Designing a minibinder against a bacterial STAS-like domain-containing protein

Target sequence: MTNMGEPFKINIFNVINSPFCIAPEDGHKIYELIVGALKEDKPVQLSFLNITMVITAFLNEAIGVLYKDFTPEMIDKIEYLDVSEDLRESFDASLDKVKSGAPIYYRHQQELDESTENILGE

Starting binder sequence: SLTERDRNIIAAIEFLQDELMGLIPSYRSIKSEAREAERSGNTAEAARLRRMLSFYKPSIARLLRRYDMVVKLFFHVD

Co-folded model of the target and the binder:
Amino acid sequence: MTNMGEPFKINIFNVINSPFCIAPEDGHKIYELIVGALKEDKPVQLSFLNITMVITAFLNEAIGVLYKDFTPEMIDKIEYLDVSEDLRESFDASLDKVKSGAPIYYRHQQELDESTENILGE
Amino acid sequence: SLTERDRNIIAAIEFLQDELMGLIPSYRSIKSEAREAERSGNTAEAARLRRMLSFYKPSIARLLRRYDMVVKLFFHVD
């Protein structure tokens, strides 16, 4: 059963002022909005209305980084709306790639960063 | 849905993580034993353990370089 409270809808075009989901810094803007909503237990909807290109680097910065601090169960509830027919196949492939790889990458990343910095810095 | 290339890259990430996660406790354990040998005055054992430790930093650095490269291949290539 979904949370019946008002979902937090993010219109990506309006946030990044571009039809192109390419730049990692634009992905980071979307990430920050998602983090805010997830911390308040709000359902999240990402609208791709007027978006004509999405690459993996953008999705990694917007979605992949969420796996650092949020569970797959929370992240998998995010809805992806208004993806054009022309983008559907490539978007699904890129999102699947991020969702498959990011949990593995972030599984130990903080511990690895801290430990290796300590050891190599001695 | 994932390509064979993508699956192989993810497997390489996981393998390199596991190698690094194995080396770190081994380094710390050997370092602890070296400190104990030094404290006990066992200088021959301390020297042996310190020589073993000298191989760990280059190995960790080498694995980290490979890991960073593989991660970039996965997350930054379309």
């Amino acid at each position: 059963m979904t949370n019946m409270g008002e979902p937090f809808k993010i219109n990506i075009f309006n946030v990044i002022n571009s039809p192109f989901c390419i730049a990692p810094e634009d992905g980071h803007k979307i990430y920050e909005l998602i983090v805010g909503a997830l911390k308040e237990d709000k359902p999240v909807q990402l609208s791709f209305l007027n978006i004509t290109m999405v690459i993996t680097a953008f999705l990694n910065e917007a979605i992949g980084v969420l796996y650092k601090d949020f569970t797959p169960e929370m992240i998998d509830k995010i809805e992806y709306l208004d993806v054009s027919e022309d983008l559907r196949e490539s978007f699904d492939a890129s999102l699947d790639k991020v969702k498959s790889g990011a949990p593995i990458y972030y599984r130990h990343q903080q511990e690895l960063d801290e430990s290796t910095e300590n050891i190599l810095g001695e | 849905s994932l390509t064979e290339r993508d699956r192989n890259i993810i497997a390489a990430i996981e393998f390199l993580q596991d190698e690094l996660m194995g080396l770190i406790p081994s380094y710390r354990s050997i370092k602890s034993e070296a400190r104990e040998a030094e404290r006990s005055g066992n200088t021959a054992e301390a020297a042996r353990l310190r020589r073993m430790l000298s191989f760990y930093k280059p190995s960790i650095a080498r694995l980290l370089r490979r890991y960073d490269m593989v991660v970039k291949l996965f997350f930054h290539v379309d």

All structures and binding outcomes here are computed predictions, not laboratory measurements.

The binder's Met21, in helix 1, rests against His108, Glu111 and Leu112 of the target. After the substitution M21R, does predicted binding go down?

Result: Yes, it goes down sharply, and the starting sequence remains the working design. The mutant cannot be placed reliably on the target, so its contacts are unknown. A charged side chain probably suits the spot beside the target's Leu112 poorly.

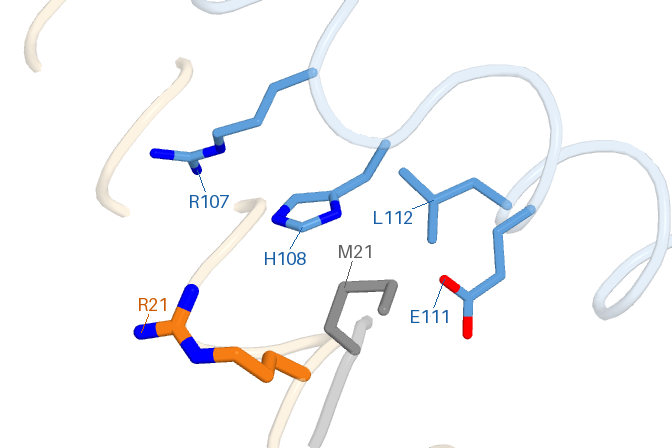
M21R laid onto the earlier design's pose, with the old side chain gray, the new one orange, and target residues Arg107, His108, Glu111 and Leu112 blue. Dashes in these pictures mark polar contacts in a single prediction; some don't hold up in repeat predictions, and the text doesn't count them.

Leu64, in the binder's helix 2, touches the target's Thr116. True or false: L64K is predicted to weaken binding?

Result: False. Predicted binding becomes much stronger, and L64K enters the working design. Lys64 keeps the contact with target Thr116 and forms a salt bridge with target Asp113. Lysine seems to fit because its hydrocarbon stem can pack as leucine does while its charged tip reaches the acid. Elsewhere, the binder's Tyr67 trades a hydrogen bond to target Gln109 for contact with target Leu112.

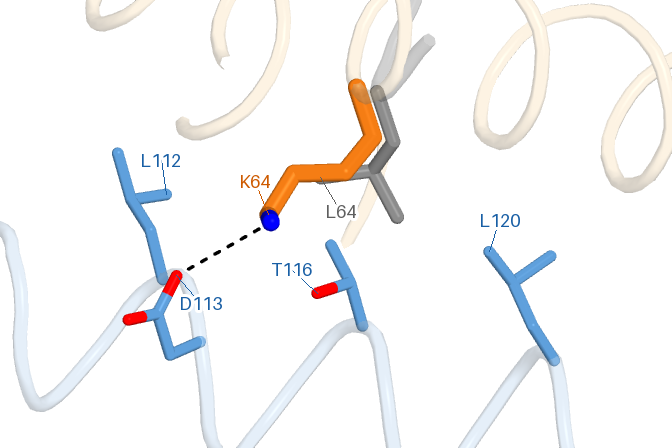
L64K with target residues Leu112, Asp113, Thr116 and Leu120.

The binder's Leu2, in the opening loop, lies against target Asp96, Lys97 and Ser100. At the other end of the binder, His76 touches target Ala57 and Asp78 hydrogen-bonds to target Thr56. If the working design acquires L2Y, H76T and D78G, which way is binding expected to move?

Result: Downward, most likely, so none is kept. Tyr2 loses contact with target Asp96, Thr76 leaves target Ala57 and only grazes target Lys97, and Gly78 makes no lasting contact. These losses plausibly outweigh a new salt bridge from binder Asp18 to target Arg107, though no single substitution can be blamed.

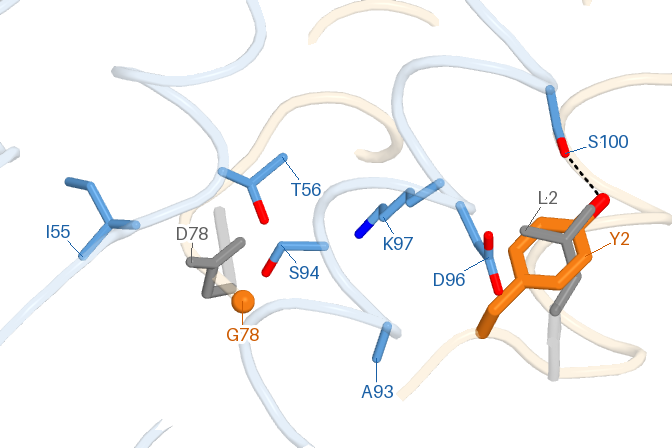
L2Y and D78G with target residues including Thr56, Asp96, Lys97 and Ser100.

Asp6, early in the binder's helix 1, sits against the target's Lys97. Does modelled binding fall after D6F?

Result: Yes, it falls a long way, and Asp6 stays. Phe6 still touches target Lys97, but the binder's Leu2 loses its hold on target Lys97 and Ser100. The likely cost is twofold: a negative charge disappears from beside a lysine, and a bulky ring disturbs the neighboring loop.

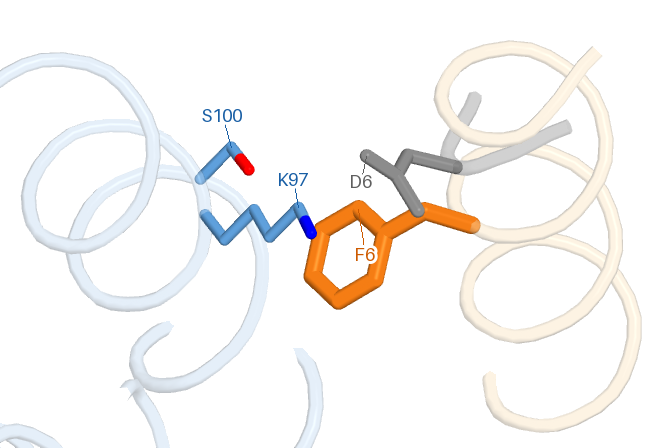
D6F with target residues Lys97 and Ser100.

The binder's His76, at the end of helix 2, contacts the target's Ala57. True or false: H76Y makes a weaker binder in the prediction?

Result: False. The mutant is predicted to bind more strongly and becomes the working design. Tyr76 stays against target Ala57 and adds a hydrogen bond to target Glu61. The longer aromatic side chain probably helps by preserving the packing while bringing a hydroxyl within reach of the carboxylate.

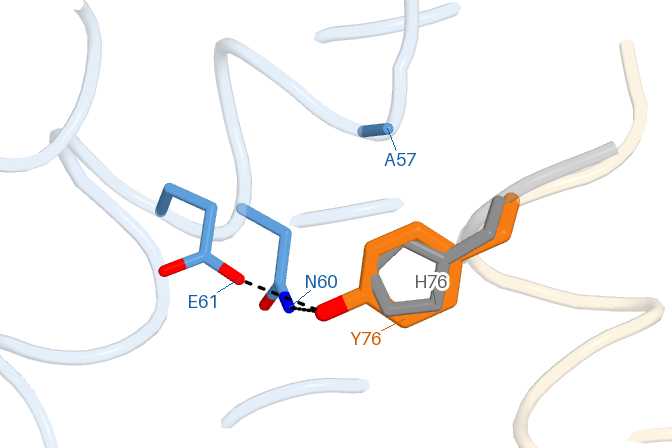
H76Y with target residues Ala57, Asn60 and Glu61.

The binder's Met21 now lies against target Glu111 and Leu112. Supposing the working design takes on M21L, where does predicted binding go?

Result: Probably nowhere, and the substitution is not adopted. Leu21 touches target His108 and Leu112. Unlike arginine, leucine keeps the position nonpolar, which may be what matters most here.

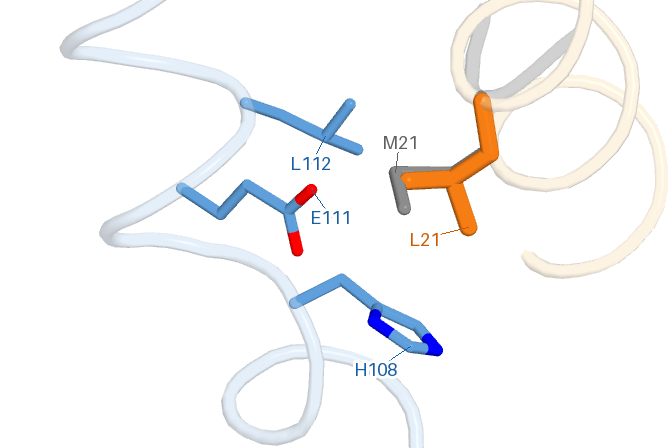
M21L with target residues His108, Glu111 and Leu112.

Ile10, in the binder's helix 1, meets the target's Ser100 and Gly101. After I10L, is computed binding lower?

Result: No, it stays level, and Ile10 remains. Leu10 keeps both contacts and also reaches target Ile104. The two similarly sized hydrophobic residues appear to cover this surface about equally well, despite the added contact.

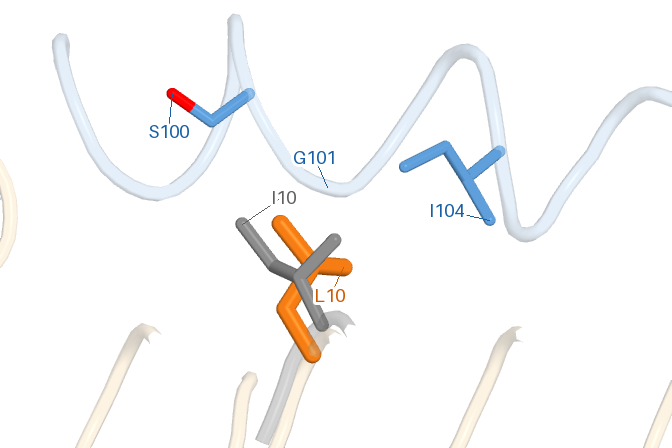
I10L with target residues Ser100, Gly101 and Ile104.

The binder's Arg35, in helix 1, has no stable contact with the target. True or false: R35E weakens predicted binding?

Result: False; it barely shifts, and Arg35 is retained. Glu35 makes no lasting contact either, so the charge reversal is presumably too far from the interface to matter.

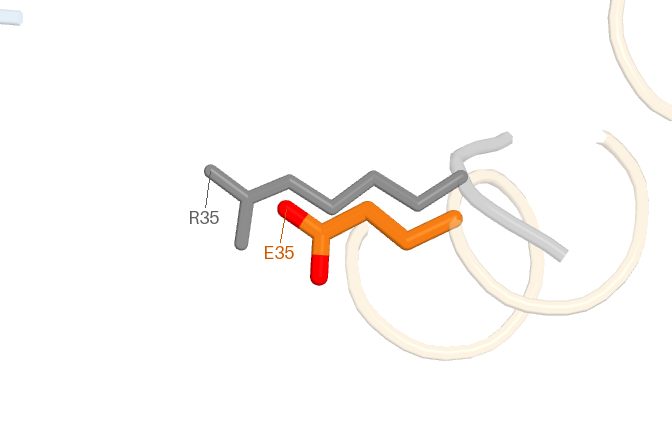
R35E, with no target residue near enough to draw.

The binder's Arg28, in helix 1, brushes target Ser115, Asn118 and Ile119. Binder Lys64 pairs with target Asp113, and binder Asp78 hydrogen-bonds to target Thr56. If R28L, K64D and D78V arrive together, in which direction does modelled binding move?

Result: Steeply downward, most likely, and the mutant is dropped. No dependable bound arrangement emerges, so new contacts cannot be read. Placing an acid beside target Asp113, where lysine helps, is a plausible cause, but the other two substitutions may contribute.

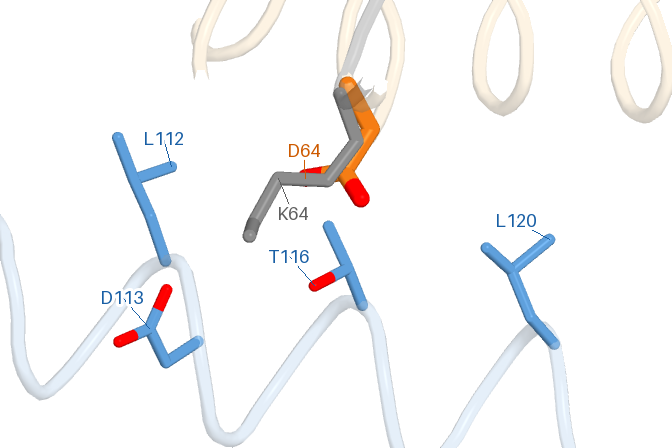
K64D laid onto the earlier design's pose, with target residues Leu112, Asp113, Thr116 and Leu120.

In the binder's helix 1, Met21 touches target Glu111 and Leu112, while Ile30 has no regular target partner. In its helix 2, Phe74 lies against target Lys97 and Gly101 and hydrogen-bonds to that lysine through its own backbone. Does predicted binding drop after M21L, I30T and F74Y?

Result: No, it rises instead, and all three join the working design. Leu21 touches target His108 and Leu112, and Thr30 stays out of contact. Tyr74 keeps the phenylalanine's interactions and adds a hydrogen bond to the backbone of target Lys97, while binder Gln17 loses one to the backbone of target Tyr105. Since M21L alone changes little, the tyrosine's new bond is a reasonable explanation, but no mutant isolates it.

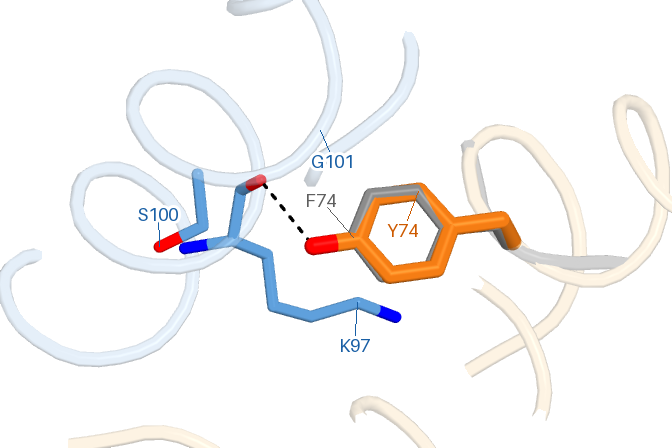
F74Y with target residues Lys97, Ser100 and Gly101.

Phe15, in the binder's helix 1, does not consistently touch the target. True or false: F15S lowers computed affinity?

Result: False; it hardly changes, and Phe15 stays. Ser15 also lies off the interface, which suggests that the predicted complex does not depend on this large ring.

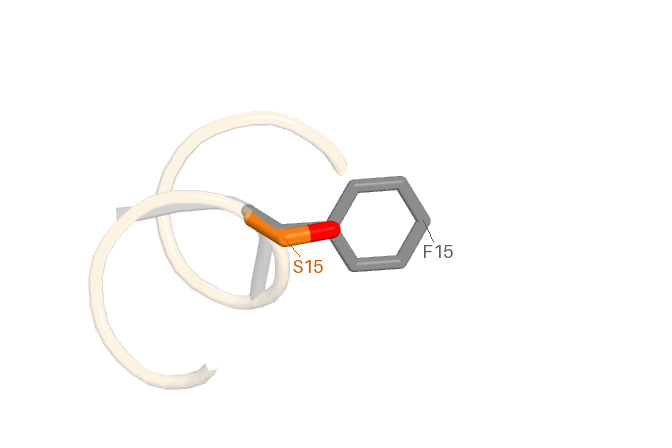
F15S, with no target residue within drawing range.

The binder's Ile10 now rests on the target's Ser100 alone. If this working design acquires I10L, which way does predicted binding go?

Result: It most likely stays flat, so Ile10 is kept. Leu10 reaches target Ser100, Gly101 and Ile104, while binder Leu2 loses its packing against target Asp96. Once again, wider contact at this position brings no clear benefit.

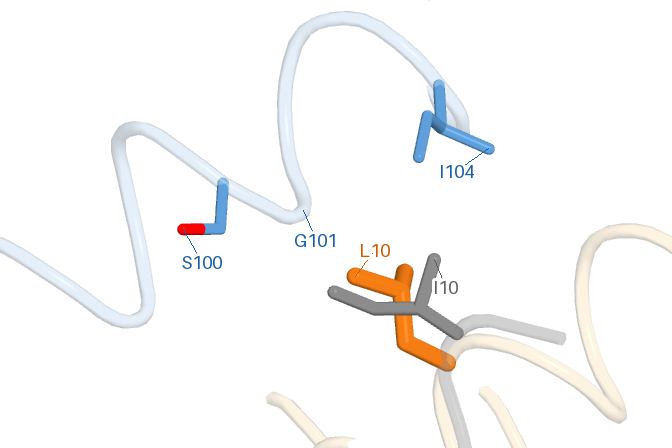
I10L beside target residues Ser100, Gly101 and Ile104.

The binder's Leu23, in helix 1, lacks a steady partner on the target. Is binding expected to go down after L23I?

Result: No, it holds level, and the working design is unchanged. Ile23 also stays clear of the target. Binder Leu20 gains contact with target Leu112, and binder Lys57 hydrogen-bonds to the backbone of target Glu122, but these shifts seem to count for little.

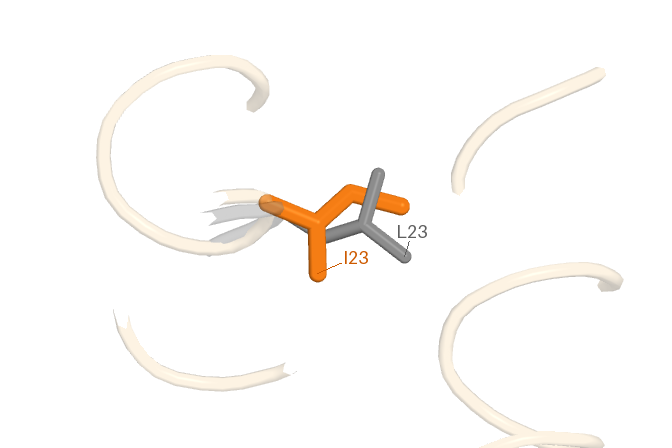
L23I, with no target residue close enough to show.

Ile60, in the binder's helix 2, nestles against the target's Ile119 and Leu120. True or false: I60L weakens modelled binding?

Result: False; it is about the same, and Ile60 remains. Leu60 keeps both partners and adds target Thr116, while binder Gln17 loses contact with target His108. This hydrophobic patch appears to accept either branching pattern.

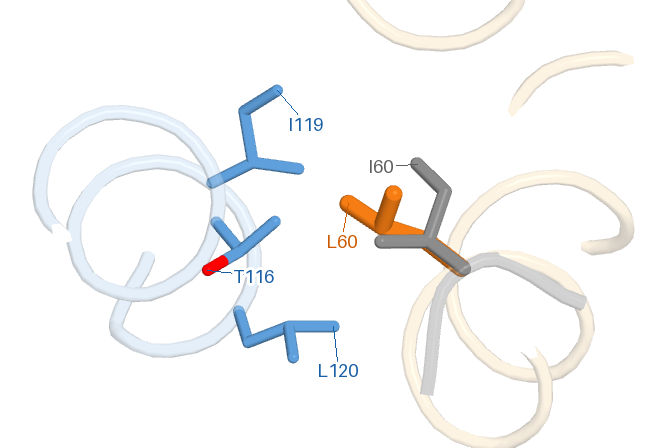
I60L with target residues Thr116, Ile119 and Leu120.

The binder's Met69, in helix 2, makes no persistent target contact. Were the working design to gain M69R, how would predicted binding move?

Result: Probably very little, and Met69 is kept. Arg69 does not engage the target either. The same exchange is costly at binder position 21, so location probably explains the difference.

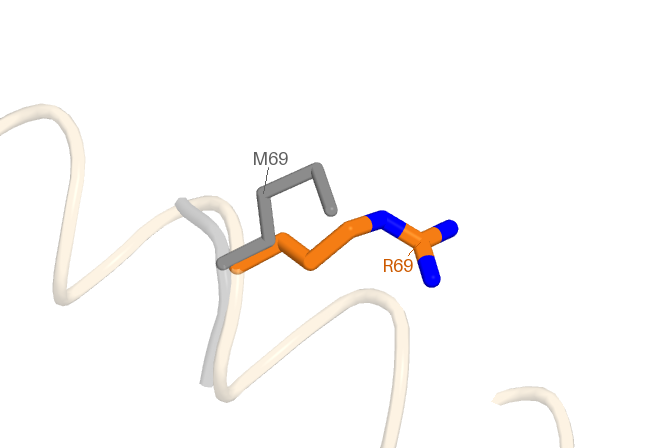
M69R, with no target residue near enough to appear.

In the binder's helix 1, Leu20 grazes target Leu112, Leu21 sits against target His108 and Leu112, and Arg28 skims target Ser115, Asn118 and Ile119. After L20M, L21E and R28A, does computed binding decline?

Result: Yes, it declines greatly, and none is carried forward. Met20 settles against target Leu112, and Ala28 has no lasting contact. Glu21 touches and hydrogen-bonds to target His108 but loses target Leu112. Taken with M21R, this suggests that position 21 tolerates neither charge, although the accompanying substitutions could share the blame.

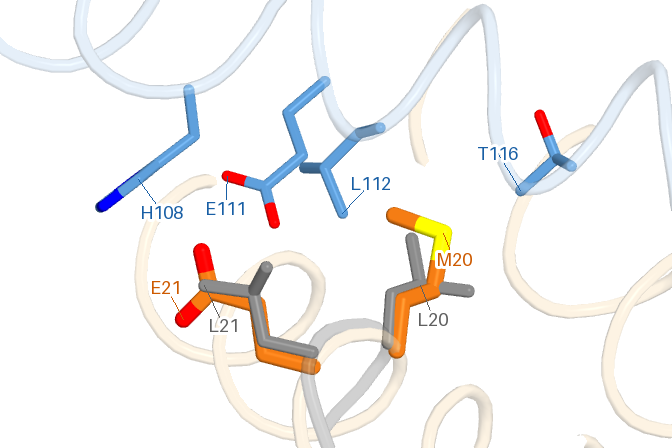
L21E and L20M with target residues His108, Glu111, Leu112 and Thr116.

The binder's Arg28 makes only glancing contact with target Ser115, Asn118 and Ile119. True or false: R28K alone is predicted to make a weaker binder?

Result: False; predicted binding scarcely moves, and Arg28 stays. Lys28 lightly touches target Ser115. One long, positive side chain seems able to replace another at this edge of the interface.

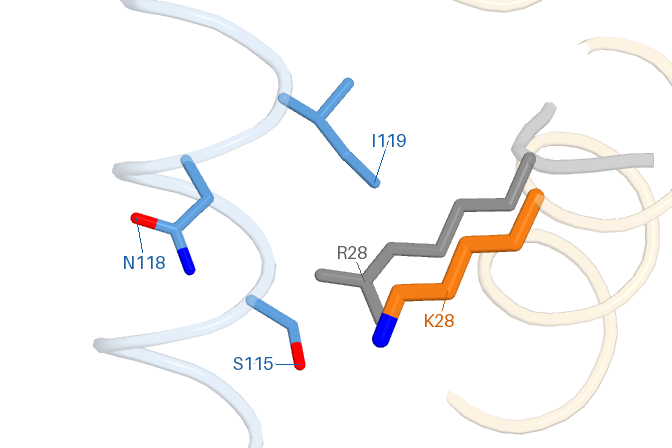
R28K with target residues Ser115, Asn118 and Ile119.

Val70, in the binder's helix 2, has no sustained contact with the target. If the working design picks up V70T, where is binding expected to head?

Result: Most likely neither up nor down, so Val70 is retained. Thr70 is similar in shape and also stays off the target, which probably explains why its hydroxyl makes little difference.

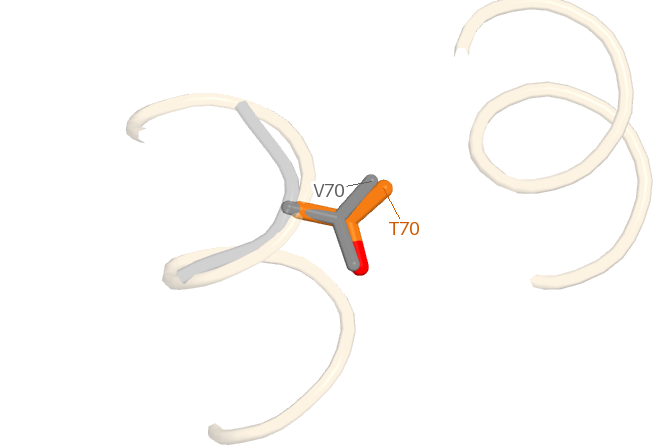
V70T, with no target residue close enough to include.

The best design overall carries M21L, I30T, L64K, F74Y and H76Y. It is predicted to bind far better than the starting design, and its interface is modelled with confidence.

Final binder sequence: SLTERDRNIIAAIEFLQDELLGLIPSYRSTKSEAREAERSGNTAEAARLRRMLSFYKPSIARLKRRYDMVVKLYFYVD

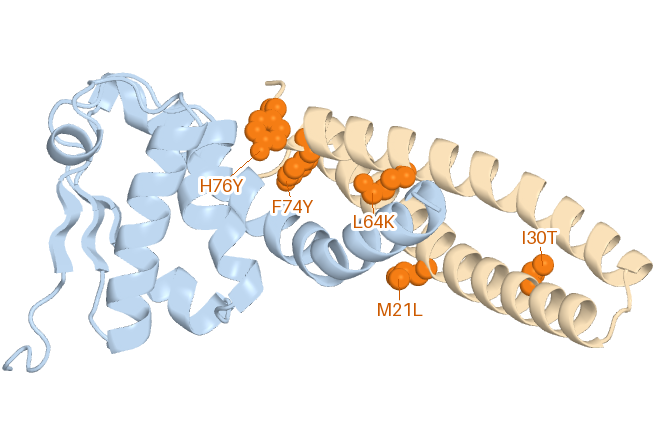
The whole final complex, with the target pale blue, the binder pale orange and the side chains that differ from the start as orange spheres.

The predictions favor a binder whose two helices cover the target from Asp96 to Glu122, combining hydrophobic packing with well-placed polar groups. The clearest preference is for lysine at binder position 64, next to target Asp113 and Thr116. Tyrosine is favored at binder position 76, where it reaches target Ala57 and Glu61. Tyrosine at binder position 74, bonded to the backbone of target Lys97, may also help, though its support comes only from a combined mutant.

The predictions also favor a nonpolar leucine or methionine at binder position 21, against target Leu112, and keeping binder Asp6 beside target Lys97. Isoleucine and leucine serve about equally at binder positions 10 and 60. The binder's Tyr67, Val71 and Phe75 gather around target Tyr105, and its Lys31 and Lys57 form salt bridges with target Glu122, but no mutant tests these positions.

The changes to avoid, by these predictions, are a charge at binder position 21, a bulky ring in place of binder Asp6 and, less certainly, an acid at binder position 64 or the loss of contacts at the binder's two ends. Single substitutions away from the interface, at binder positions 15, 23, 35, 69 and 70, leave predicted binding about where it is.